User: The target is Death-on-curing protein: MDEPAIQGRPYVNPPLQAVLDLHGELLAEHGGAPGIRDPGALEASLARPYQLIAYGDERLTIFDLGAAVCASVCRNHPFVDGNKRAAFVALGLVLGLNGFELDAAEREAADIILAFAAGTLTEEALRDWVANHAFDIG

The starting nanobody is: EVQLVESGGGVVQPGGSLRLSCAASGFTFSDYKMYWYRQAAGIERELIATITPRGRTRYVDSVKGRFTISRDNSENTMYLQMNSLRAEDTGLYYCARRNFSRDLDYYWGQGTLVTVSS

Modelled complex:
Amino acid sequence: MDEPAIQGRPYVNPPLQAVLDLHGELLAEHGGAPGIRDPGALEASLARPYQLIAYGDERLTIFDLGAAVCASVCRNHPFVDGNKRAAFVALGLVLGLNGFELDAAEREAADIILAFAAGTLTEEALRDWVANHAFDIG
Amino acid sequence: EVQLVESGGGVVQPGGSLRLSCAASGFTFSDYKMYWYRQAAGIERELIATITPRGRTRYVDSVKGRFTISRDNSENTMYLQMNSLRAEDTGLYYCARRNFSRDLDYYWGQGTLVTVSS
């Protein structure tokens, strides 16, 4: 059964250092001030999947976890700069470490994250978009 | 209301071919990842192929190289071309779309029966 449910599957969370390294690369490429504004907020955002797994129901999916981390980084703004890009990176890491990749045009993905950050897209709609654009890489 | 209607099933000899269609209505078809599932008697439904809104495809190993999923977004239709059919391909074939109000649930068609027998 090809349902991306968490039950019966090992889950691999993004390591904190992987997010930091990729955020640094994004700043080098796109600009912005380095640094973490709120280290606790970053740790809490990355711990979100474990909270959901512990208390979630049987319908929880990898897509839910990816969207939740993305949303949490956007809301909590843990970095000085590059929080939307860091949210996208964190989403990609959740998917990639767990057998999926995002299949969307770069502009579309940026627009979706901007819409969420601006409050014009709900977290539910973000999760739906992730589910529709995740590709199973086996 | 979301509707999915499969067609194209039938009886075919081993080695034969069939093309299944899934007509979709009640939603913006081009926005959605779509699936083909099959179900043999007495077992759970098995995913066999997926296709993303942008046309990227994936197959389970048992059908890879023999089946081709495709979509025509202008006609709101998904297809499954099935070649080199074998007895183990016998079953009820469903097209599906995720039901996002319930993440582990799908909208299903009624299914189209494929029987591969000599």

All structures here, and all judgments of stronger, weaker or unchanged binding, are computed rather than measured.

Numbering each chain sequentially, the first variant mutates binder arginine 54 to glycine, threonine 57 to valine and aspartate 103 to glutamate. Arg54 rests against target Asp103 and Ala104; the others graze target Phe135 and Arg59, respectively. Is it predicted to bind better?

Expert: No, far worse, and no reliable binding position emerges. Glycine may remove useful contact and loosen the CDR2 loop, though the mutations cannot be judged separately.

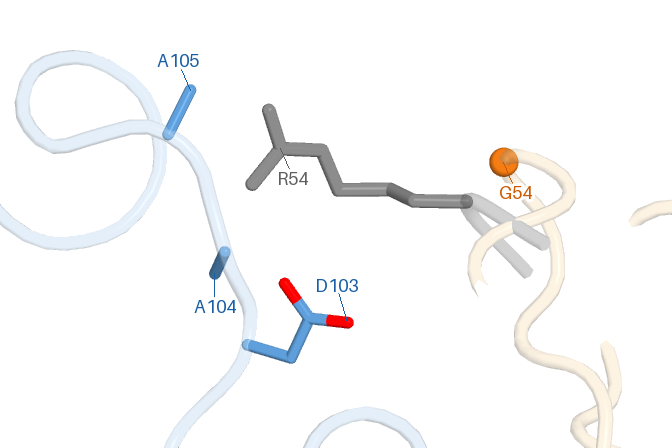
Arginine 54 to glycine beside target Asp103 and Ala104, with the old side chain gray, the new orange and the target blue. Throughout, dashed lines are the polar contacts of just the one model drawn; the text follows the consensus of the predictions, so the two can differ.

User: Binder Lys33 hydrogen-bonds to the backbone of target Ala131 and Ala134, while binder Arg58 touches target Phe135 and salt-bridges Asp136. Does mutating lysine 33 to glutamine and arginine 58 to isoleucine improve predicted binding, or is it a liability?

Expert: It's a large predicted liability, leaving the nanobody's placement uncertain. Disturbing two polar attachments together may be too costly here.

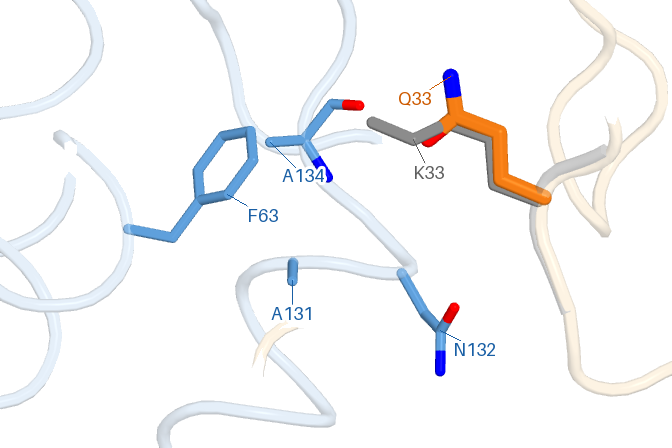
Lysine 33 to glutamine, overlaid on the earlier pose near target Ala131, Asn132 and Ala134.

User: How does arginine 54 to glutamate with arginine 98 to tryptophan fare? Binder Arg54 meets target Asp103, and binder Arg98 lies against target Phe63.

Expert: It is predicted to fare far worse, with no dependable complex. Glutamate could repel target Asp103, and tryptophan could crowd the Phe63 surface.

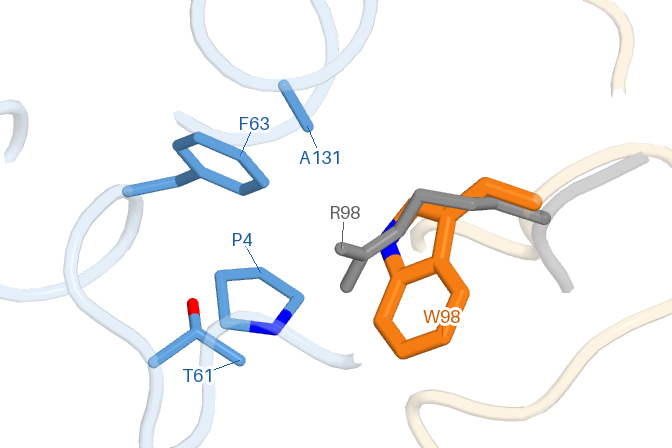
Arginine 98 to tryptophan, overlaid on the earlier pose near target Phe63 and Ala131.

User: Binder Tyr32 and Pro53 brush the target around Asn132, and binder Asp103 grazes target Arg59. Would tyrosine 32 to threonine, proline 53 to tyrosine and aspartate 103 to tyrosine tighten or loosen the modelled grip?

Expert: Loosen it greatly, with no convincing fit predicted. Such light contacts don't explain that; added bulk or altered loop shape might.

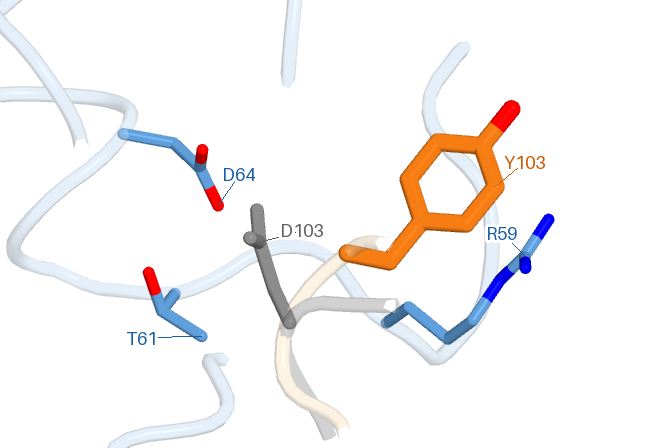
Binder aspartate 103 to tyrosine, overlaid on the earlier pose near target Arg59 and Thr61.

User: Binder Arg56 and Arg58 both touch target Phe135 and salt-bridge target Glu101 and Asp136, respectively. Might arginine 56 to lysine with arginine 58 to asparagine be expected to bind more poorly?

Expert: No; it is expected to bind better, and replaces the starting design as the incumbent. Lys56 lies against target Asp103 and Phe135, and Asn58 against target Asp136. Both salt bridges disappear, so the contacts don't explain the gain.

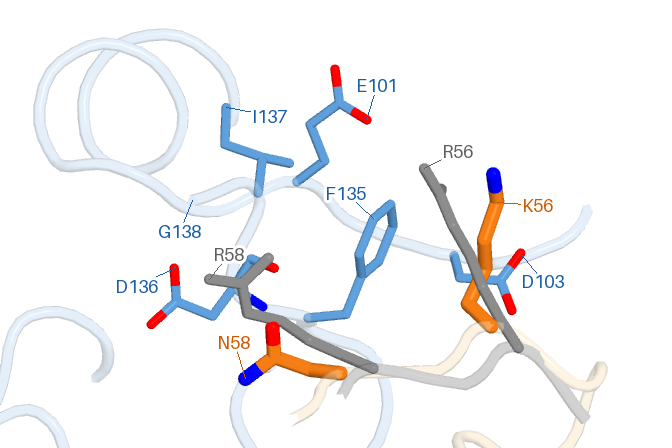
Arginine 56 to lysine and arginine 58 to asparagine near target Glu101, Phe135 and Asp136.

User: Binder Lys33 now hydrogen-bonds with target Asn132 and Ala134, Pro53 touches target His133, and Arg102 has no steady partner. True or false: with lysine 33 to glutamine, proline 53 to valine and arginine 102 to aspartate, predicted binding falls below the incumbent's.

Expert: True, it is predicted to bind far less well, without a settled position. Reversing the charge at 102 may disfavor approach to this acidic surface.

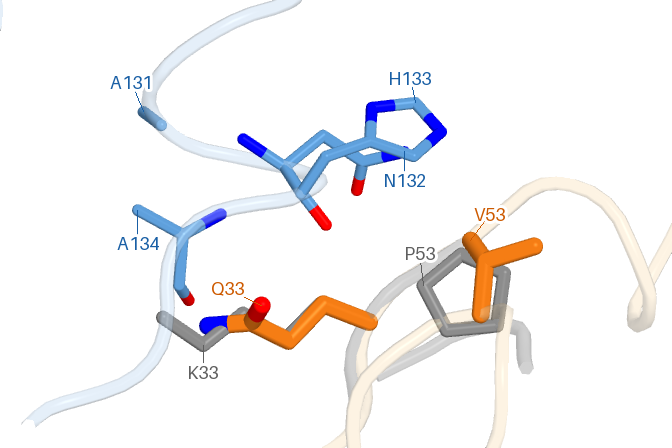
Lysine 33 to glutamine and proline 53 to valine, overlaid on the earlier pose near target Asn132 and His133.

User: Is binding predicted to improve with lysine 33 to glutamine and aspartate 103 to glycine? Binder Lys33 holds target Asn132 and Ala134, and binder Asp103 salt-bridges target Arg127.

Expert: No, it is predicted to worsen. Gln33 keeps the hydrogen bonds, and Gly103 bonds backbone to backbone with target Arg59. However, the nanobody shifts, and lost links to target Arg127, Glu3 and Asp136 may outweigh its gains.

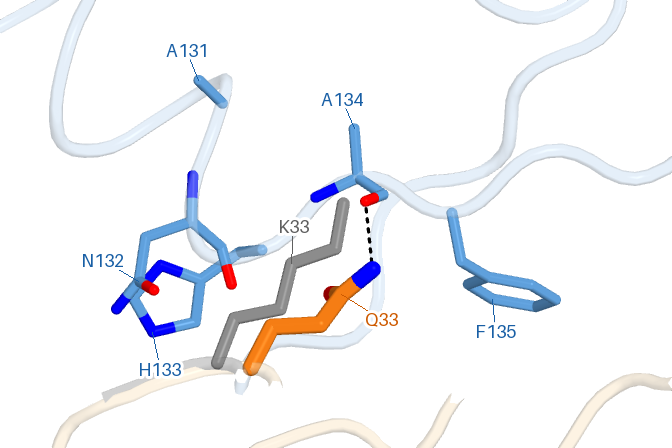
Lysine 33 to glutamine beside target Asn132 and Ala134.

User: Binder Pro53 touches target His133, Asn58 touches target Asp136, and Arg102 lacks a lasting contact. Do proline 53 to valine, asparagine 58 to isoleucine and arginine 102 to aspartate improve modelled binding, or are they a liability?

Expert: They're a large predicted liability, giving no trustworthy arrangement. Val53 and Asp102 have now appeared together in two steep declines, so either could be responsible.

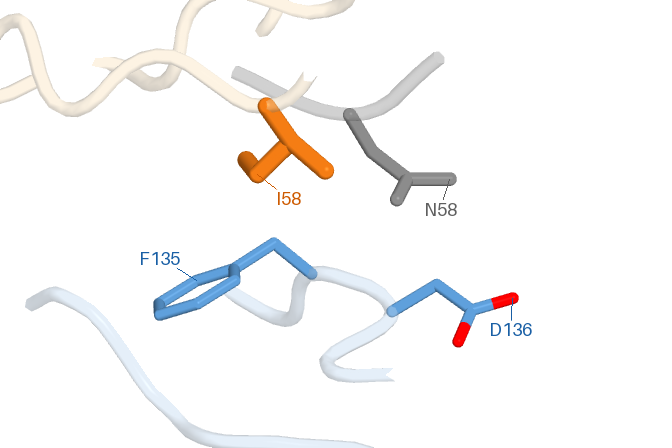
Asparagine 58 to isoleucine beside target Phe135 and Asp136.

User: Binder Arg54 hydrogen-bonds to target Ala104's backbone, binder Asp103 pairs with target Arg127, and Tyr106 bonds to target Glu3. How do arginine 54 to valine, aspartate 103 to glutamine and tyrosine 106 to arginine fare against the incumbent?

Expert: Far worse in the prediction, with placement unresolved. Valine's side chain cannot donate arginine's hydrogen bond, and glutamine cannot form the salt bridge; both may matter.

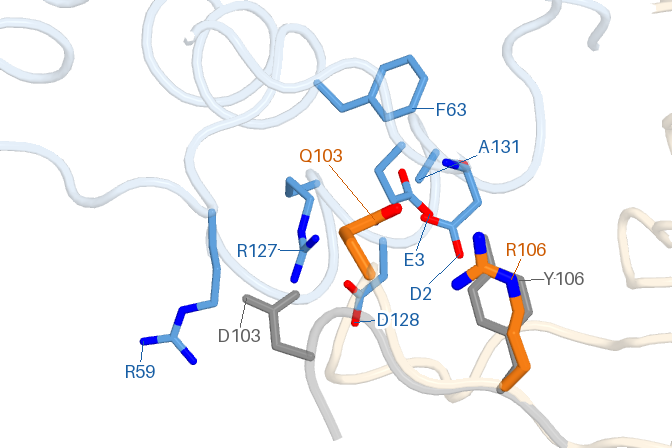
Binder aspartate 103 to glutamine and tyrosine 106 to arginine, overlaid on the earlier pose near target Glu3 and Arg127.

User: Would lysine 33 to glutamate, arginine 98 to proline and tyrosine 106 to phenylalanine tighten or loosen the computed grip? Binder Lys33 bonds to target Ala134's backbone; the other two engage target Glu3.

Expert: The computed grip loosens sharply, and no clear complex emerges. Glutamate cannot donate a hydrogen bond to a backbone carbonyl, and proline may distort CDR3.

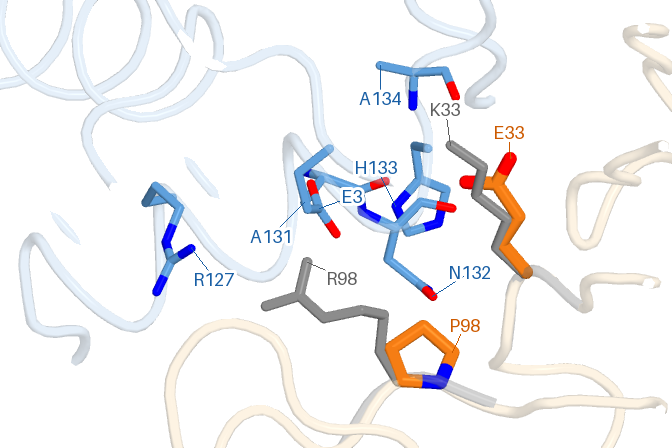
Lysine 33 to glutamate and arginine 98 to proline, overlaid on the earlier pose near target Glu3 and Ala134.

User: Binder Pro53 meets target His133, Arg54 lines target Asp103 through Ala105, and Arg98 salt-bridges target Glu3. Might proline 53 to serine, arginine 54 to asparagine and arginine 98 to leucine be expected to weaken binding?

Expert: Yes, much poorer binding is expected, with no credible placement. Asparagine may be too short to span that target loop, and leucine forfeits the charge pairing.

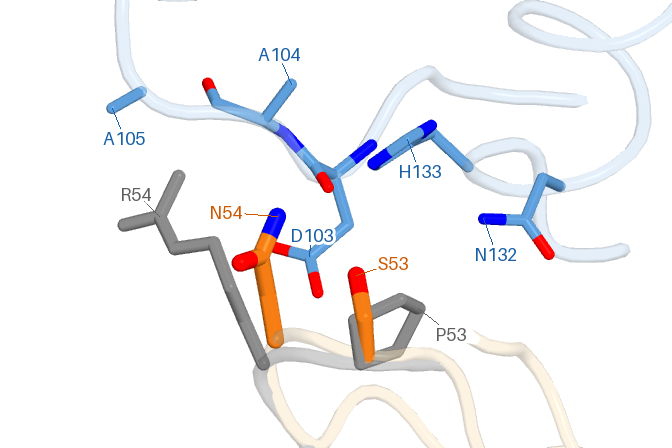
Arginine 54 to asparagine and proline 53 to serine, overlaid on the earlier pose near target Ala104 and His133.

User: Binder Arg54, Asn58 and Tyr106 contact target Ala104, Asp136 and Glu3, respectively. True or false: arginine 54 to serine, asparagine 58 to aspartate and tyrosine 106 to phenylalanine reduce predicted binding.

Expert: True, it drops steeply, and the modelled position is unreliable. Serine probably lacks arginine's reach, while Asp58 could repel target Asp136.

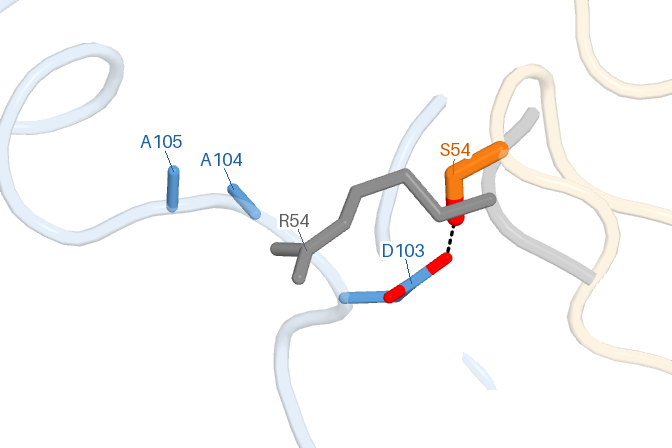
Arginine 54 to serine beside target Asp103, Ala104 and Ala105.

User: Is binding computed to be better with lysine 33 to glutamine, asparagine 58 to lysine and aspartate 105 to serine? Binder Lys33 engages target Asn132 and Ala134, Asn58 touches target Asp136, and Asp105 has no regular partner.

Expert: No, it is computed to be worse. Gln33 preserves those contacts, Lys58 reaches target Phe135 and Ile137, and Ser105 stays free. The nanobody shifts, parting Arg54 from target Asp103 and breaking bonds to target Glu3, which may contribute.

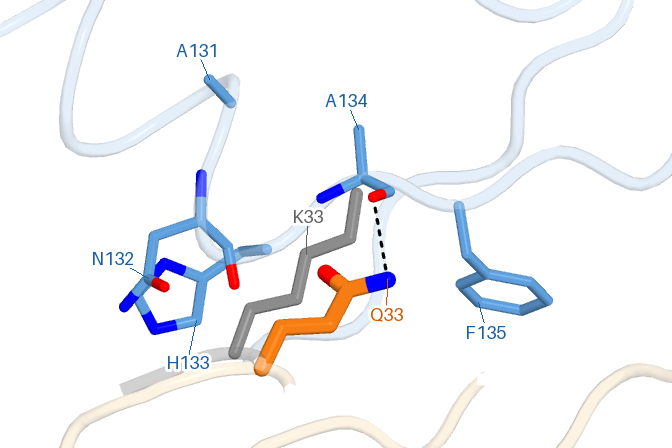
Lysine 33 to glutamine near target Asn132, His133 and Ala134.

User: Binder Lys33, Pro53 and Asn58 touch target Asn132, His133 and Asp136, respectively. Does combining lysine 33 to glutamine, proline 53 to valine and asparagine 58 to isoleucine improve predicted binding, or is it a liability?

Expert: It improves predicted binding and becomes the incumbent. Gln33 keeps the hydrogen bonds, Val53 meets target His133, and Ile58 lies against target Phe135, plausibly a favorable hydrophobic pairing. The nanobody shifts, bringing Arg98 to target Ala131 and binder Asp103 to target Arg59. Bonds to target Glu3 break here too, so they seem dispensable.

All three mutations appeared in losing variants, so context apparently matters. Suspicion for the earlier Val53 declines now leans toward binder Asp102.

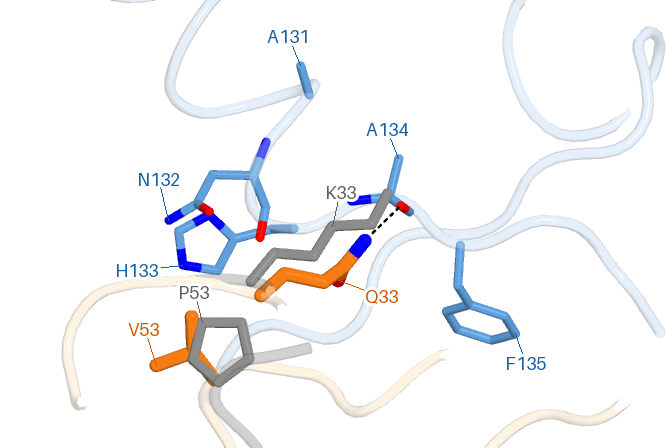
Lysine 33 to glutamine and proline 53 to valine beside target Asn132, His133 and Ala134.

User: How does threonine 52 to arginine with aspartate 103 to alanine fare? Binder Thr52 hydrogen-bonds to target Asp103, while the binder's own Asp103 salt-bridges target Arg59.

Expert: It is predicted to fare far worse, without a well-defined complex. Despite its complementary charge, arginine may not fit where small threonine does, though the lost salt bridge could also contribute.

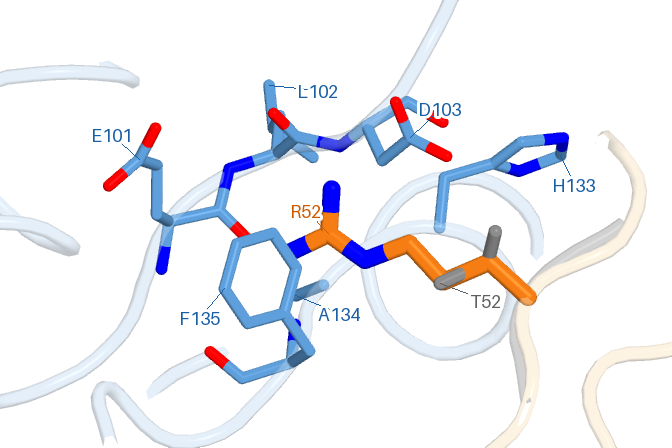
Threonine 52 to arginine, overlaid on the earlier pose near target Asp103 and Phe135.

User: Binder Lys56 touches target Asp103 and Phe135, binder Asp103 pairs with target Arg59, and Tyr106 now lacks a stable contact. Would lysine 56 to leucine, aspartate 103 to glycine and tyrosine 106 to phenylalanine tighten or loosen the modelled grip?

Expert: They are predicted to tighten it, making this the incumbent. Leu56 retains both target neighbors, Gly103 and Phe106 make no steady contact, and Val53 leaves target His133. Leucine may suit Phe135's ring better than lysine does, but its contribution isn't isolated.

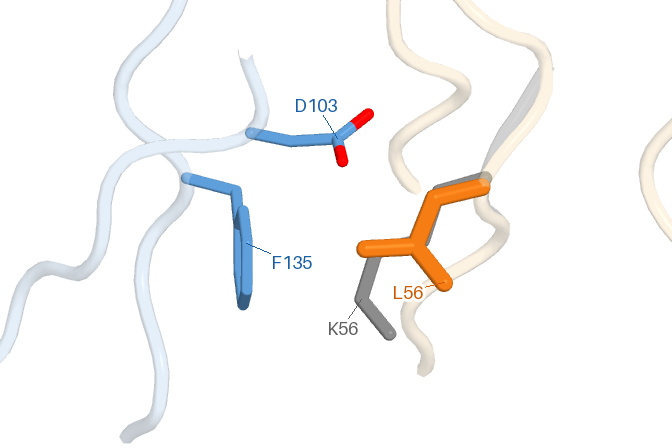
Lysine 56 to leucine beside target Asp103 and Phe135.

User: Which design is best overall?

Expert: This incumbent, predicted with a confident interface to bind far better than the start: EVQLVESGGGVVQPGGSLRLSCAASGFTFSDYQMYWYRQAAGIERELIATITVRGLTIYVDSVKGRFTISRDNSENTMYLQMNSLRAEDTGLYYCARRNFSRGLDFYWGQGTLVTVSS

It carries Gln33, Val53, Leu56, Ile58, Gly103 and Phe106.

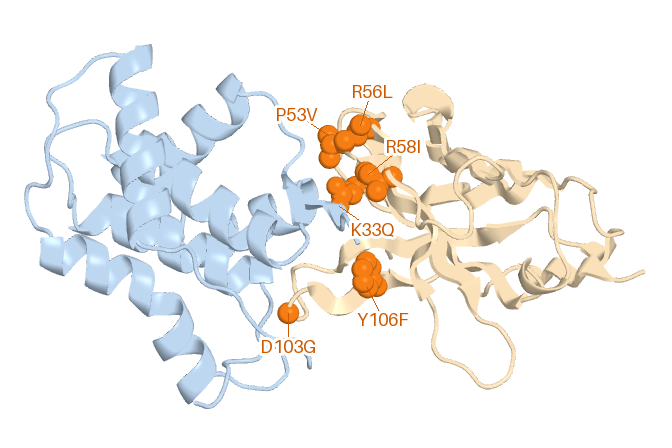
The final complex, with the target pale blue, the binder pale orange and side chains that differ from the start as orange spheres.

User: What does this target want from a binder?

Expert: The predictions favor a small hydrogen-bonding Thr52 and a long, positive Arg54 against the target loop from Asp103 to Ala105, with hydrophobic Leu56 and Ile58 around target Phe135. Binder position 33 suits a hydrogen-bond donor for target Ala134's backbone, with glutamine succeeding only in some combinations. In CDR3, Arg98 and Leu104 cover target Phe63 and Ala131, while aromatic Phe100 meets target Asp128 and Asn132.

They disfavor replacing binder Arg54, adding bulk at 52, putting tryptophan, proline or leucine at 98, and introducing acids at 33, 58 or 102. Each warning is an inference, because these mutations always came with others.